The binder covers a mostly helical surface on its target, an ECF-family RNA polymerase sigma factor from Myxococcota. An arginine-rich helix runs along one side of this surface, an acidic stretch of helix and loop lies on the other, and a few nonpolar and aromatic side chains sit between them.

Target sequence: MSLIEAAYRQHGHLVLRRARRLLGNEQEAREILQDVFASLLGEPGQLDGKGPMVGWLYGATTHACLNRIRDHKNRLRLLDTHVAPLQQESAAASAENALLTRELLAQLPGDLAQVAVHYYSDEMTHEEIARVMGCSRRHVGNLLERLKATLSDRMREGSSSP

Starting minibinder, 73 residues: MSELERALLEAFDEFREDLREFARRRLEEYGSVDAEEIYDEFKALARKRGIWPKTAREARAARRLIRERIREL

The two are predicted to dock like this:
């Protein structure tokens, strides 16, 4: 309990900064902050470890934001509204970054969307991703393999431009 | 080693005092500072300068060098 309060004071700003960057919405970012620290309450064993809790917070924040993006897309399909702007937050500076639009991330399963952000947008190695996602390096490799196959299928299926 | 990596490290050296002040403010406000915050701040400055790598592969290589420099702050 006091560990959670200390973590919130010391690291809440990290969660909020990350959520603002991913969502572009201050109110939603504050909701993510609450959700992430509520999740930490359900994982007291994570707090006792000597491992970097900051890594866990970073991964949990990314996961929560991506779920929000998926939920927002589903809601937008029911409402006729325009979606995210195409120029500012998009990671379209390179061919690899051109694959990471908010629309694509919303279509991917949660683990695949998360590994895509960490690998392509955060520039993390397999080992770093394993630490922030709380899984093995082998599992990260499997996720990346599945991600690349999924992206390949969507390129073949959706856009056969001349 | 690469020309791009050299340019990024030069930019880091140019921004060093801004990044130190950023880190000092975090220490004063929160009692801790996170290397990922500093990395993201440098990335934003480099993007404004137009020197951030164009491919994720090049960026991953640069990430390790930048993280080492952050550790030295």
């Amino acid at each position: 309990m006091s560990l959670i309060e200390a973590a919130y004071r010391q690291h809440g700003h990290l969660v909020l900064r990350r959520a603002r960057r991913l969502l572009g919405n201050e109110q939603e970012a504050r909701e993510i902050l609450q959700d992430v620290f509520a999740s930490l309450l359900g994982e007291p064993g994570q707090l006792d470890g000597k491992g970097p809790m900051v890594g866990w917070l970073y991964g949990a924040t990314t996961h929560a934001c991506l779920n929000r993006i998926r939920d927002h897309k589903n809601r937008l399909r029911l409402l006729d509204t325009h979606v995210a702007p195409l120029q500012q937050e998009s990671a379209a500076a390179s061919a690899e970054n051109a694959l990471l639009t908010r629309e694509l991330l919303a279509q991917l399963p949660g683990d695949l969307a998360q590994v895509a952000v960490h690998y392509y947008s955060d520039e993390m190695t397999h080992e770093e991703i394993a630490r922030v996602m709380g899984c093995s390096r082998r599992h990260v490799g499997n996720l990346l393999e599945r991600l690349k196959a999924t992206l390949s299928d969507r390129m073949r299926e959706g856009s056969s431009s001349p | 080693m690469s020309e791009l990596e050299r340019a990024l490290l030069e930019a880091f050296d140019e921004f060093r005092e801004d990044l130190r002040e950023f880190a000092r403010r975090r220490l004063e406000e929160y009692g801790s500072v996170d290397a990922e915050e500093i990395y993201d701040e440098f990335k934003a400055l480099a993007r404004k300068r137009g020197i951030w790598p164009k491919t994720a592969r090049e960026a991953r290589a640069a990430r390790r060098l930048i993280r080492e420099r952050i550790r030295e702050l």

All structures and binding outcomes here are computed predictions, with no experiment behind them. Each step makes one or more substitutions in the parent, meaning the best binder so far.

Q: How do threonine in place of Tyr30 and glutamate in place of both Lys43 and Lys54 change affinity for the target?

A: They are predicted to lower it greatly. In the parent, Tyr30 rests on target His13, Lys43 pairs with target Glu123, and Lys54 makes a backbone hydrogen bond with target Ser94. The variant cannot be placed reliably. Repulsion from target Glu123 may contribute, but the three effects are not separated.

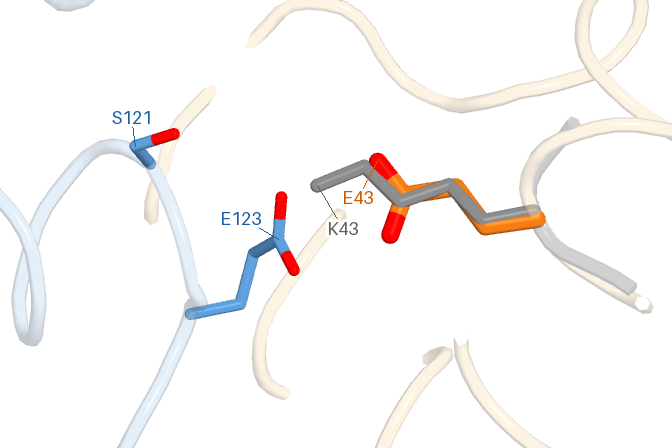
Glutamate in place of Lys43, overlaid on the parent's pose near target Ser121 and Glu123, with the old side chain gray, the new one orange and target residues blue. Only one of the repeated predictions is pictured each time, with dashes for its possible hydrogen bonds; a bond that most other predictions lack is treated as absent in the text.

Q: Does the variant with aspartate in place of Arg26 bind more tightly than the parent?

A: Yes, it is predicted to. Arg26, in helix 1, sits near another positive charge, target Arg17, and aspartate turns that likely repulsion into a salt bridge. The binder shifts, bringing its Glu37 and Asp40 against target Arg21 while helix 3 loses some contacts. This variant becomes the parent.

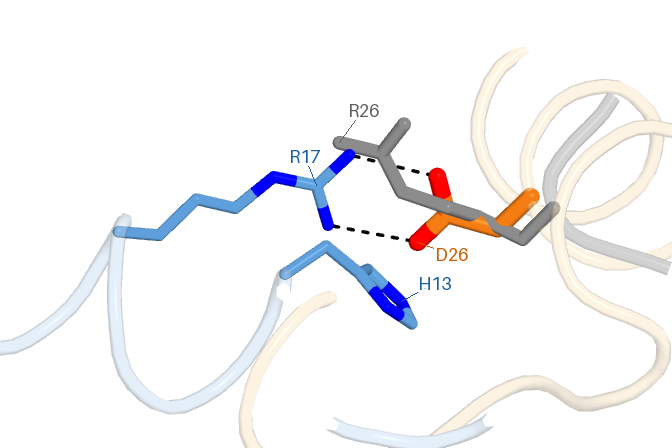
Aspartate in place of Arg26, with target His13 and Arg17.

Q: Where does phenylalanine in place of Glu36 leave the binder relative to the parent?

A: Ahead in predicted binding. Glu36, in helix 2, hydrogen-bonds to target Tyr58 but lies near the like charge of target Asp122. Phenylalanine packs against both and against target Met124. Losing the repulsion and gaining nonpolar contact probably outweigh the missing bond, and binder Glu37 now bonds to that tyrosine instead. Phe36 is carried forward with Asp26.

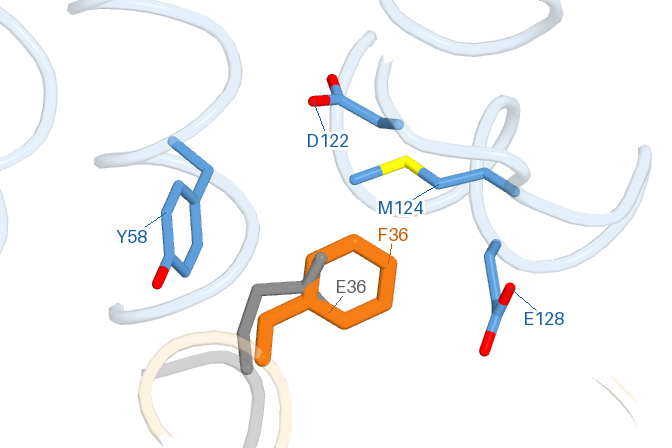
Phenylalanine in place of Glu36, with target Tyr58, Asp122 and Met124.

Q: Is methionine in place of Arg67 favourable or unfavourable for binding?

A: Unfavourable, as modelled. Arg67, in helix 3, forms a salt bridge with target Glu128, whereas the uncharged methionine finds no lasting partner. The lost charge pair is the likely cost, and arginine stays.

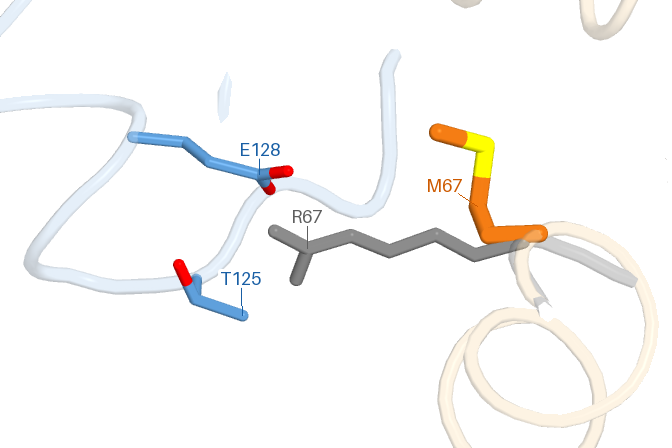
Methionine in place of Arg67, with target Thr125 and Glu128.

Q: How does glutamate in place of Lys54, on its own, change affinity?

A: It is expected to leave it about unchanged. This loop position only grazes the target, at Glu89 before and Leu99 after, so its charge seems to matter little. The parent is kept.

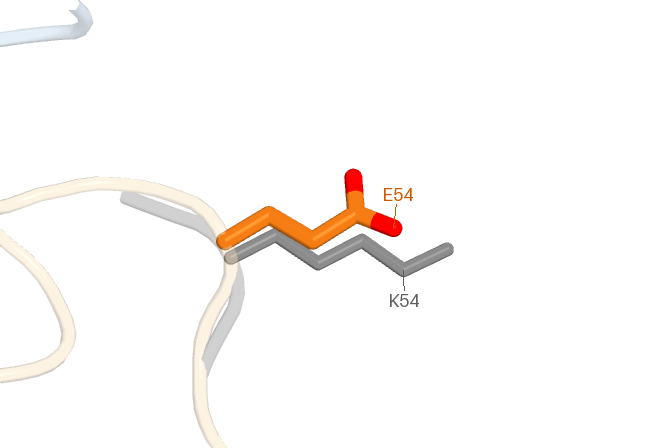
Glutamate in place of Lys54, with no target residue near enough to draw.

Q: With asparagine in place of Tyr30, histidine in place of Gly31 and lysine in place of Arg60, does the binder hold more tightly?

A: No; predicted binding is far weaker. Asn30 still meets target His13, and loop position 31 stays on the fringe. In helix 3, Lys60 keeps arginine's hydrogen bonds to the target backbone but loses the one to the side chain of target Tyr119. No single substitution can be assigned the loss.

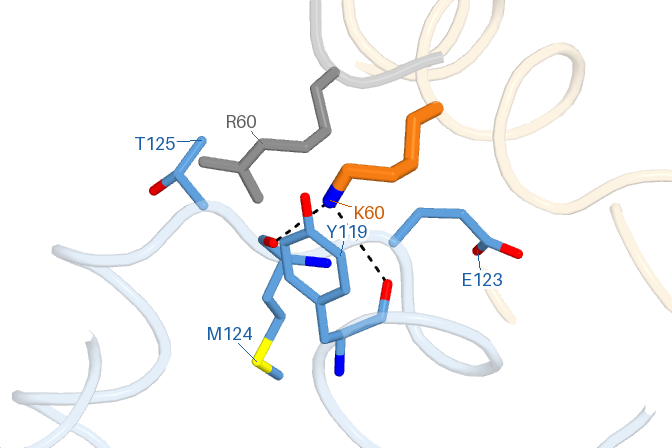
Lysine in place of Arg60, with target Tyr119, Glu123 and Met124.

Q: Where does the variant with serine in place of Asp34 stand against the parent?

A: Behind it, by prediction. From the loop before helix 2, Asp34 hydrogen-bonds to target Tyr58. Serine, perhaps too short to do so, merely brushes target Leu14 and Val54. Binder Glu37 also loses its bond to that tyrosine.

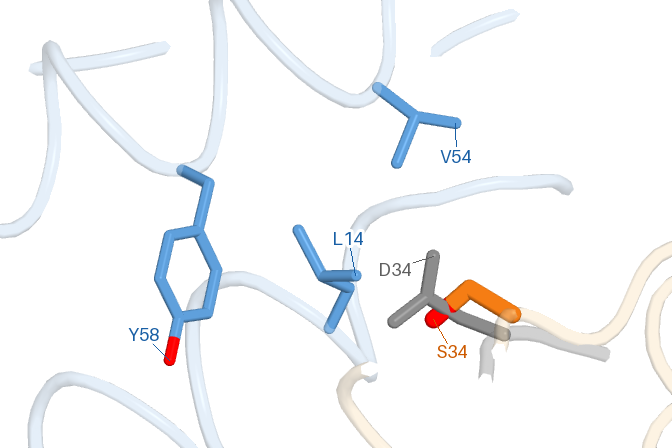
Serine in place of Asp34, with target Leu14, Val54 and Tyr58.

Q: Is histidine in place of Tyr39 favourable or unfavourable?

A: Unfavourable for computed binding. Both side chains reach from helix 2 to hydrogen-bond with target Glu123, so that bond alone does not explain the result. Changes nearby may matter: Phe36 leaves target Asp122, and binder Asp40 comes close to that like charge.

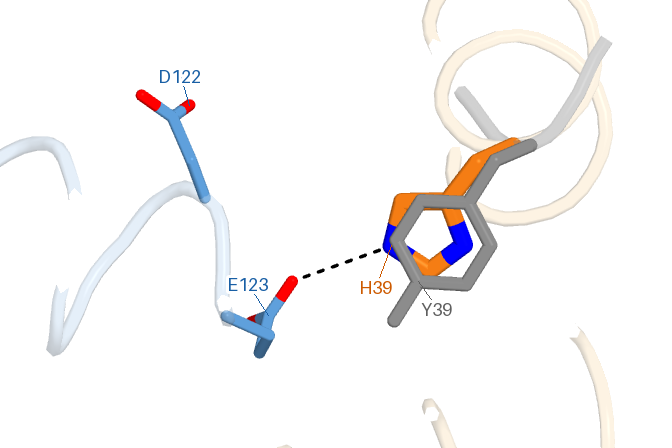
Histidine in place of Tyr39, with target Asp122 and Glu123.

Q: How do arginine in place of Asp26, glutamate in place of Phe36 and valine in place of Tyr39 change affinity?

A: They are predicted to lower it sharply, and no dependable bound arrangement emerges. Two undo earlier gains, restoring charges that match those of target Arg17 and Asp122. Valine cannot make tyrosine's hydrogen bond to target Glu123, though its own share of the loss is unknown.

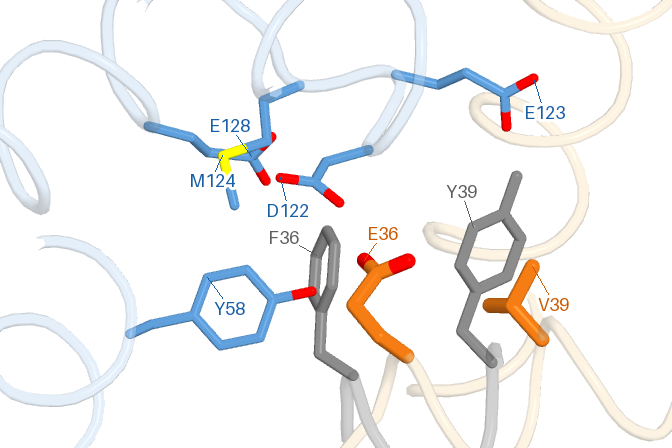
Glutamate in place of Phe36 and valine in place of Tyr39, with target Tyr58, Asp122, Glu123 and Met124.

Q: Does tyrosine in place of Phe36 give tighter binding than the parent has?

A: No; modelled binding is much weaker. The ring keeps target Tyr58 and Met124 but trades target Asp122 for Val54, and binder Glu37 loses its hydrogen bond to target Tyr58. The added hydroxyl may be hard to accommodate, though the contacts hardly explain so large a drop.

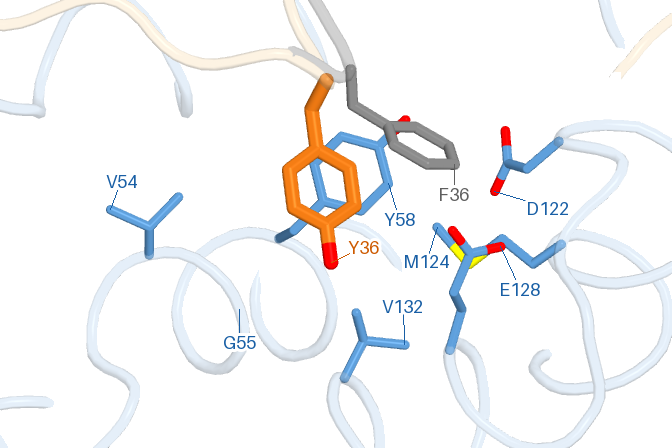
Tyrosine in place of Phe36, with target Val54, Tyr58, Asp122 and Met124.

Q: Where does glycine in place of Lys43 put the binder relative to the parent?

A: Far behind in the prediction, with no trustworthy placement on the target. Lys43 both pairs with target Glu123 and hydrogen-bonds to the backbone of target Ser121. Glycine removes the side chain that does this, and its flexibility may also loosen helix 2.

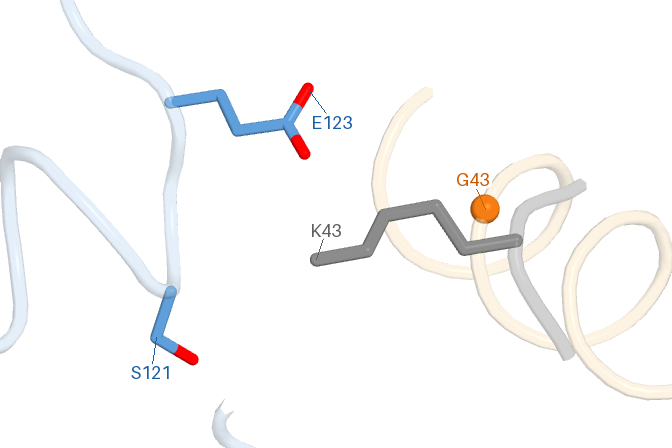
Glycine in place of Lys43, with target Ser121 and Glu123.

Q: Is valine in place of Ala56 favourable or unfavourable for binding?

A: It is predicted to be unfavourable. Either residue lies against target Tyr120, and binder Asp40 even gains a hydrogen bond to target Tyr58, so the contacts give no clear reason. Valine's branching may fit poorly at the start of helix 3.

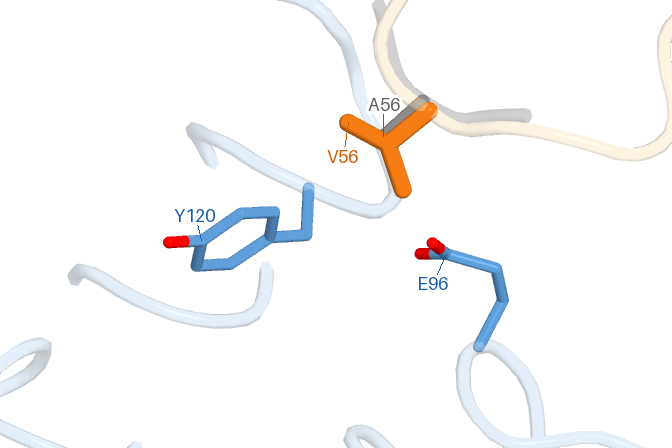
Valine in place of Ala56, with target Glu96 and Tyr120.

Q: What does glycine in place of Tyr30 do to affinity?

A: It is expected to lower it greatly. The tyrosine ring leans on target His13, while glycine scarcely reaches target Gln10. Helix 2 contacts also rearrange, with both gains and losses. Missing ring contact and a more flexible helix 1 are both plausible causes.

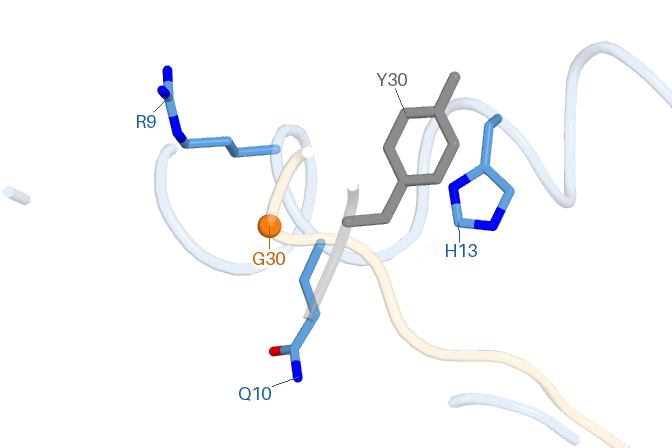
Glycine in place of Tyr30, with target Arg9, Gln10 and His13.

Q: Does the variant with leucine in place of Ser32 bind more tightly than the parent?

A: No; computed binding is weaker. The loop serine only skims target Gln10 and His11, and leucine presses against both. More contact need not help, perhaps because here it puts a greasy side chain on a polar surface.

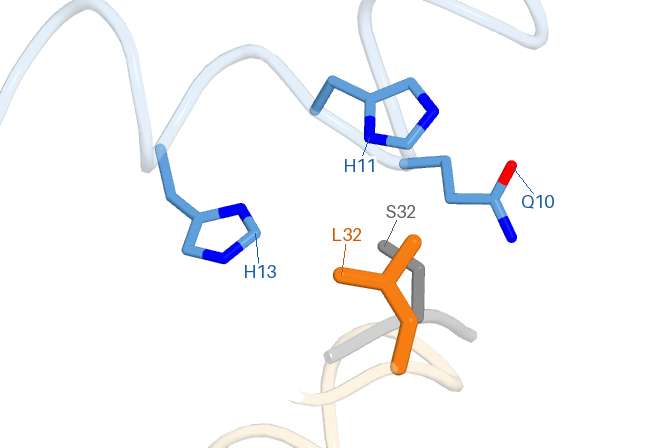
Leucine in place of Ser32, with target Gln10, His11 and His13.

Q: Where does the variant with arginine in place of Tyr39 stand?

A: Far behind the parent in predicted binding. Despite the acidic surroundings, arginine forms no salt bridge. It gives up the hydrogen bond to target Glu123 for a glancing contact with target Glu128, and Phe36 leaves target Asp122. Together with the histidine result, this suggests that tyrosine's shape and reach matter.

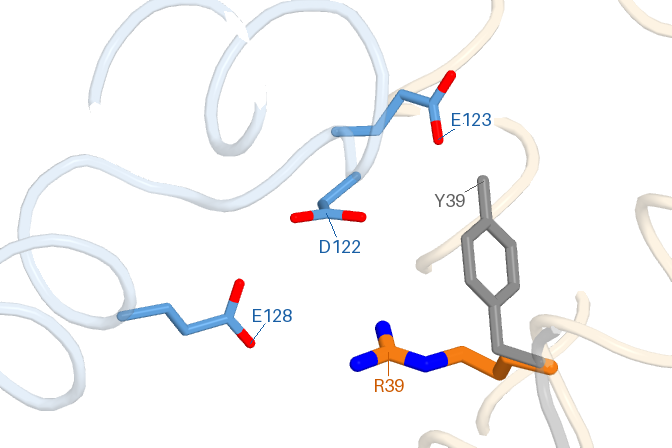
Arginine in place of Tyr39, with target Asp122, Glu123 and Glu128.

Q: Is methionine in place of Arg60 favourable or unfavourable?

A: Strongly unfavourable, as modelled. Methionine still lies against target Tyr119 and Glu123, but the hydrogen bonds to the target's Tyr119 side chain and its Tyr119 and Met124 backbone are gone. Packing alone apparently cannot replace arginine's polar tip.

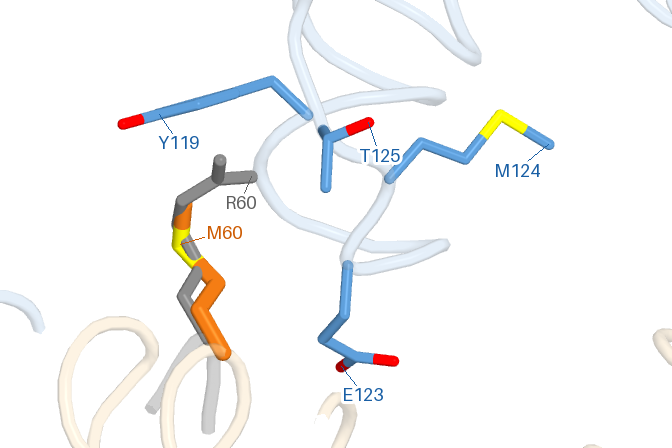
Methionine in place of Arg60, with target Tyr119, Glu123 and Met124.

Q: How does tyrosine in place of Arg60 change affinity?

A: It is predicted to lower it. Tyrosine packs along target Tyr119, Glu123 and Met124 and keeps the hydrogen bond to the Met124 backbone, but loses those to Tyr119. Retaining part of the network may be why it costs less than methionine.

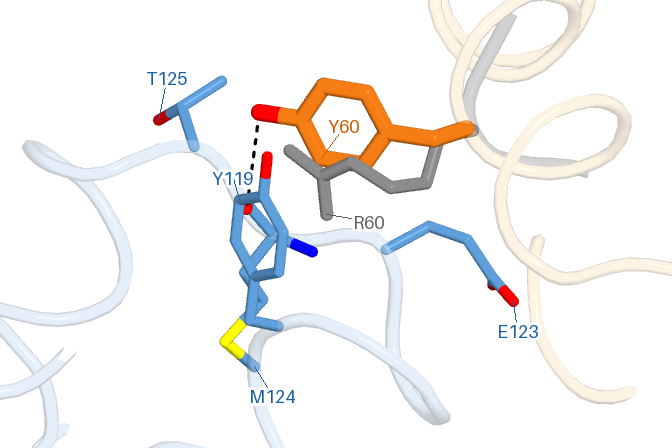
Tyrosine in place of Arg60, with target Tyr119, Glu123 and Met124.

Q: Does tyrosine in place of Arg63 make the binder hold the target more tightly?

A: No; binding is expected to weaken. Both residues reach from helix 3 to target Glu123, but arginine's salt bridge with target Glu128 becomes a hydrogen bond from a neutral ring. As at binder position 67, this glutamate seems to prefer a positive partner.

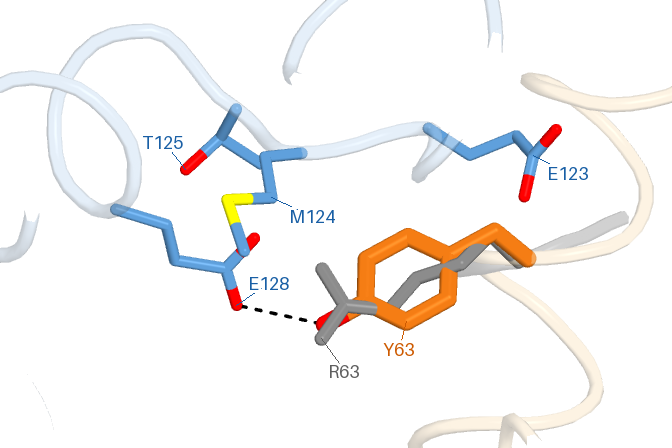
Tyrosine in place of Arg63, with target Glu123, Met124 and Glu128.

Q: Where do leucine in place of Ala11, tyrosine in place of Asp40 and proline in place of Ala56 leave the binder relative to the parent?

A: Ahead in predicted binding, and all three are kept. Tyr40, in helix 2, preserves aspartate's contact with target Arg21 and adds hydrogen bonds to target Ser121 and Asp122. Pro56 stays on target Tyr120 and also reaches target Glu96 and Asn97, from a helix start where proline is often tolerated. Position 11, in helix 1, has no lasting target contact either way. Elsewhere, binder Asp34 takes over from Glu37 in pairing with target Arg17. The gain can be credited only to the set.

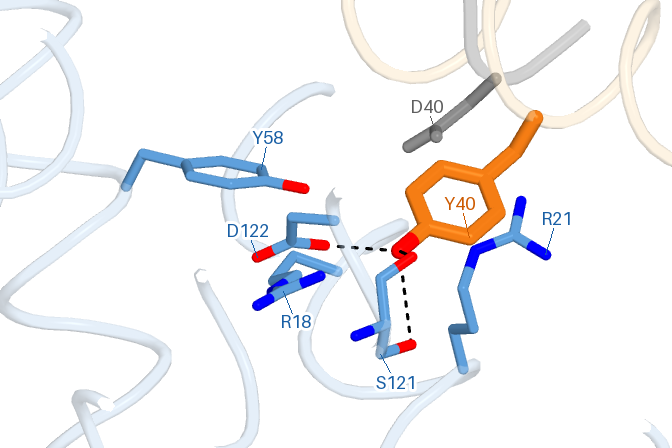
Tyrosine in place of Asp40, with target Arg21, Ser121 and Asp122.

This variant is the best design overall, carrying Leu11, Asp26, Phe36, Tyr40 and Pro56. It is predicted to bind far better than the starting design, with a confidently modelled interface.

Final sequence: MSELERALLELFDEFREDLREFARRDLEEYGSVDAFEIYYEFKALARKRGIWPKTPREARAARRLIRERIREL

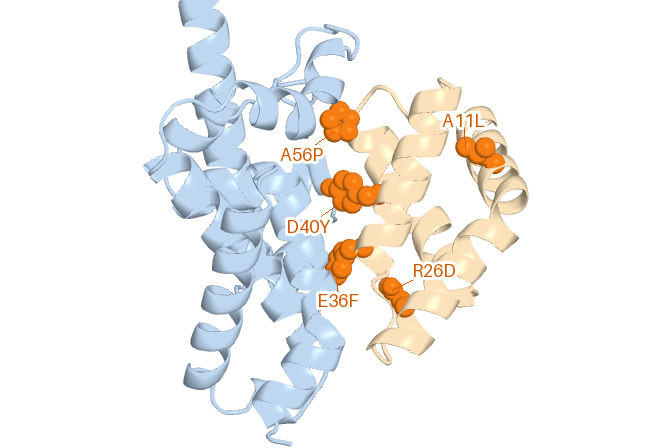
The final complex, with the target pale blue, the binder pale orange and side chains that differ from the start as orange spheres.

The predictions favour a binder that complements each side of the target's site in charge. Facing target Arg17, they favour aspartate at binder position 26. Facing target Glu123 and Glu128, they favour lysine at 43 and arginine at 63 and 67, while arginine at 60 seems to be valued for its hydrogen bonds.

They also favour particular rings: phenylalanine at binder position 36 against target Tyr58, tyrosine at 30 against target His13, and tyrosine at 39 bonded to target Glu123. In the binder's first loop, Ser32 and Asp34 fare better than their replacements. Tyr40 and Pro56 are supported only as a group with Leu11, and position 54 tolerates either charge.

The things to avoid, on these predictions, are like charges facing the target at 26 and 36, glycine at 30 or 43, and neutral replacements for the arginines at 60, 63 and 67. Plausible chemistry can also misfit, as with leucine at 32, tyrosine at 36, histidine or arginine at 39, and valine at 56.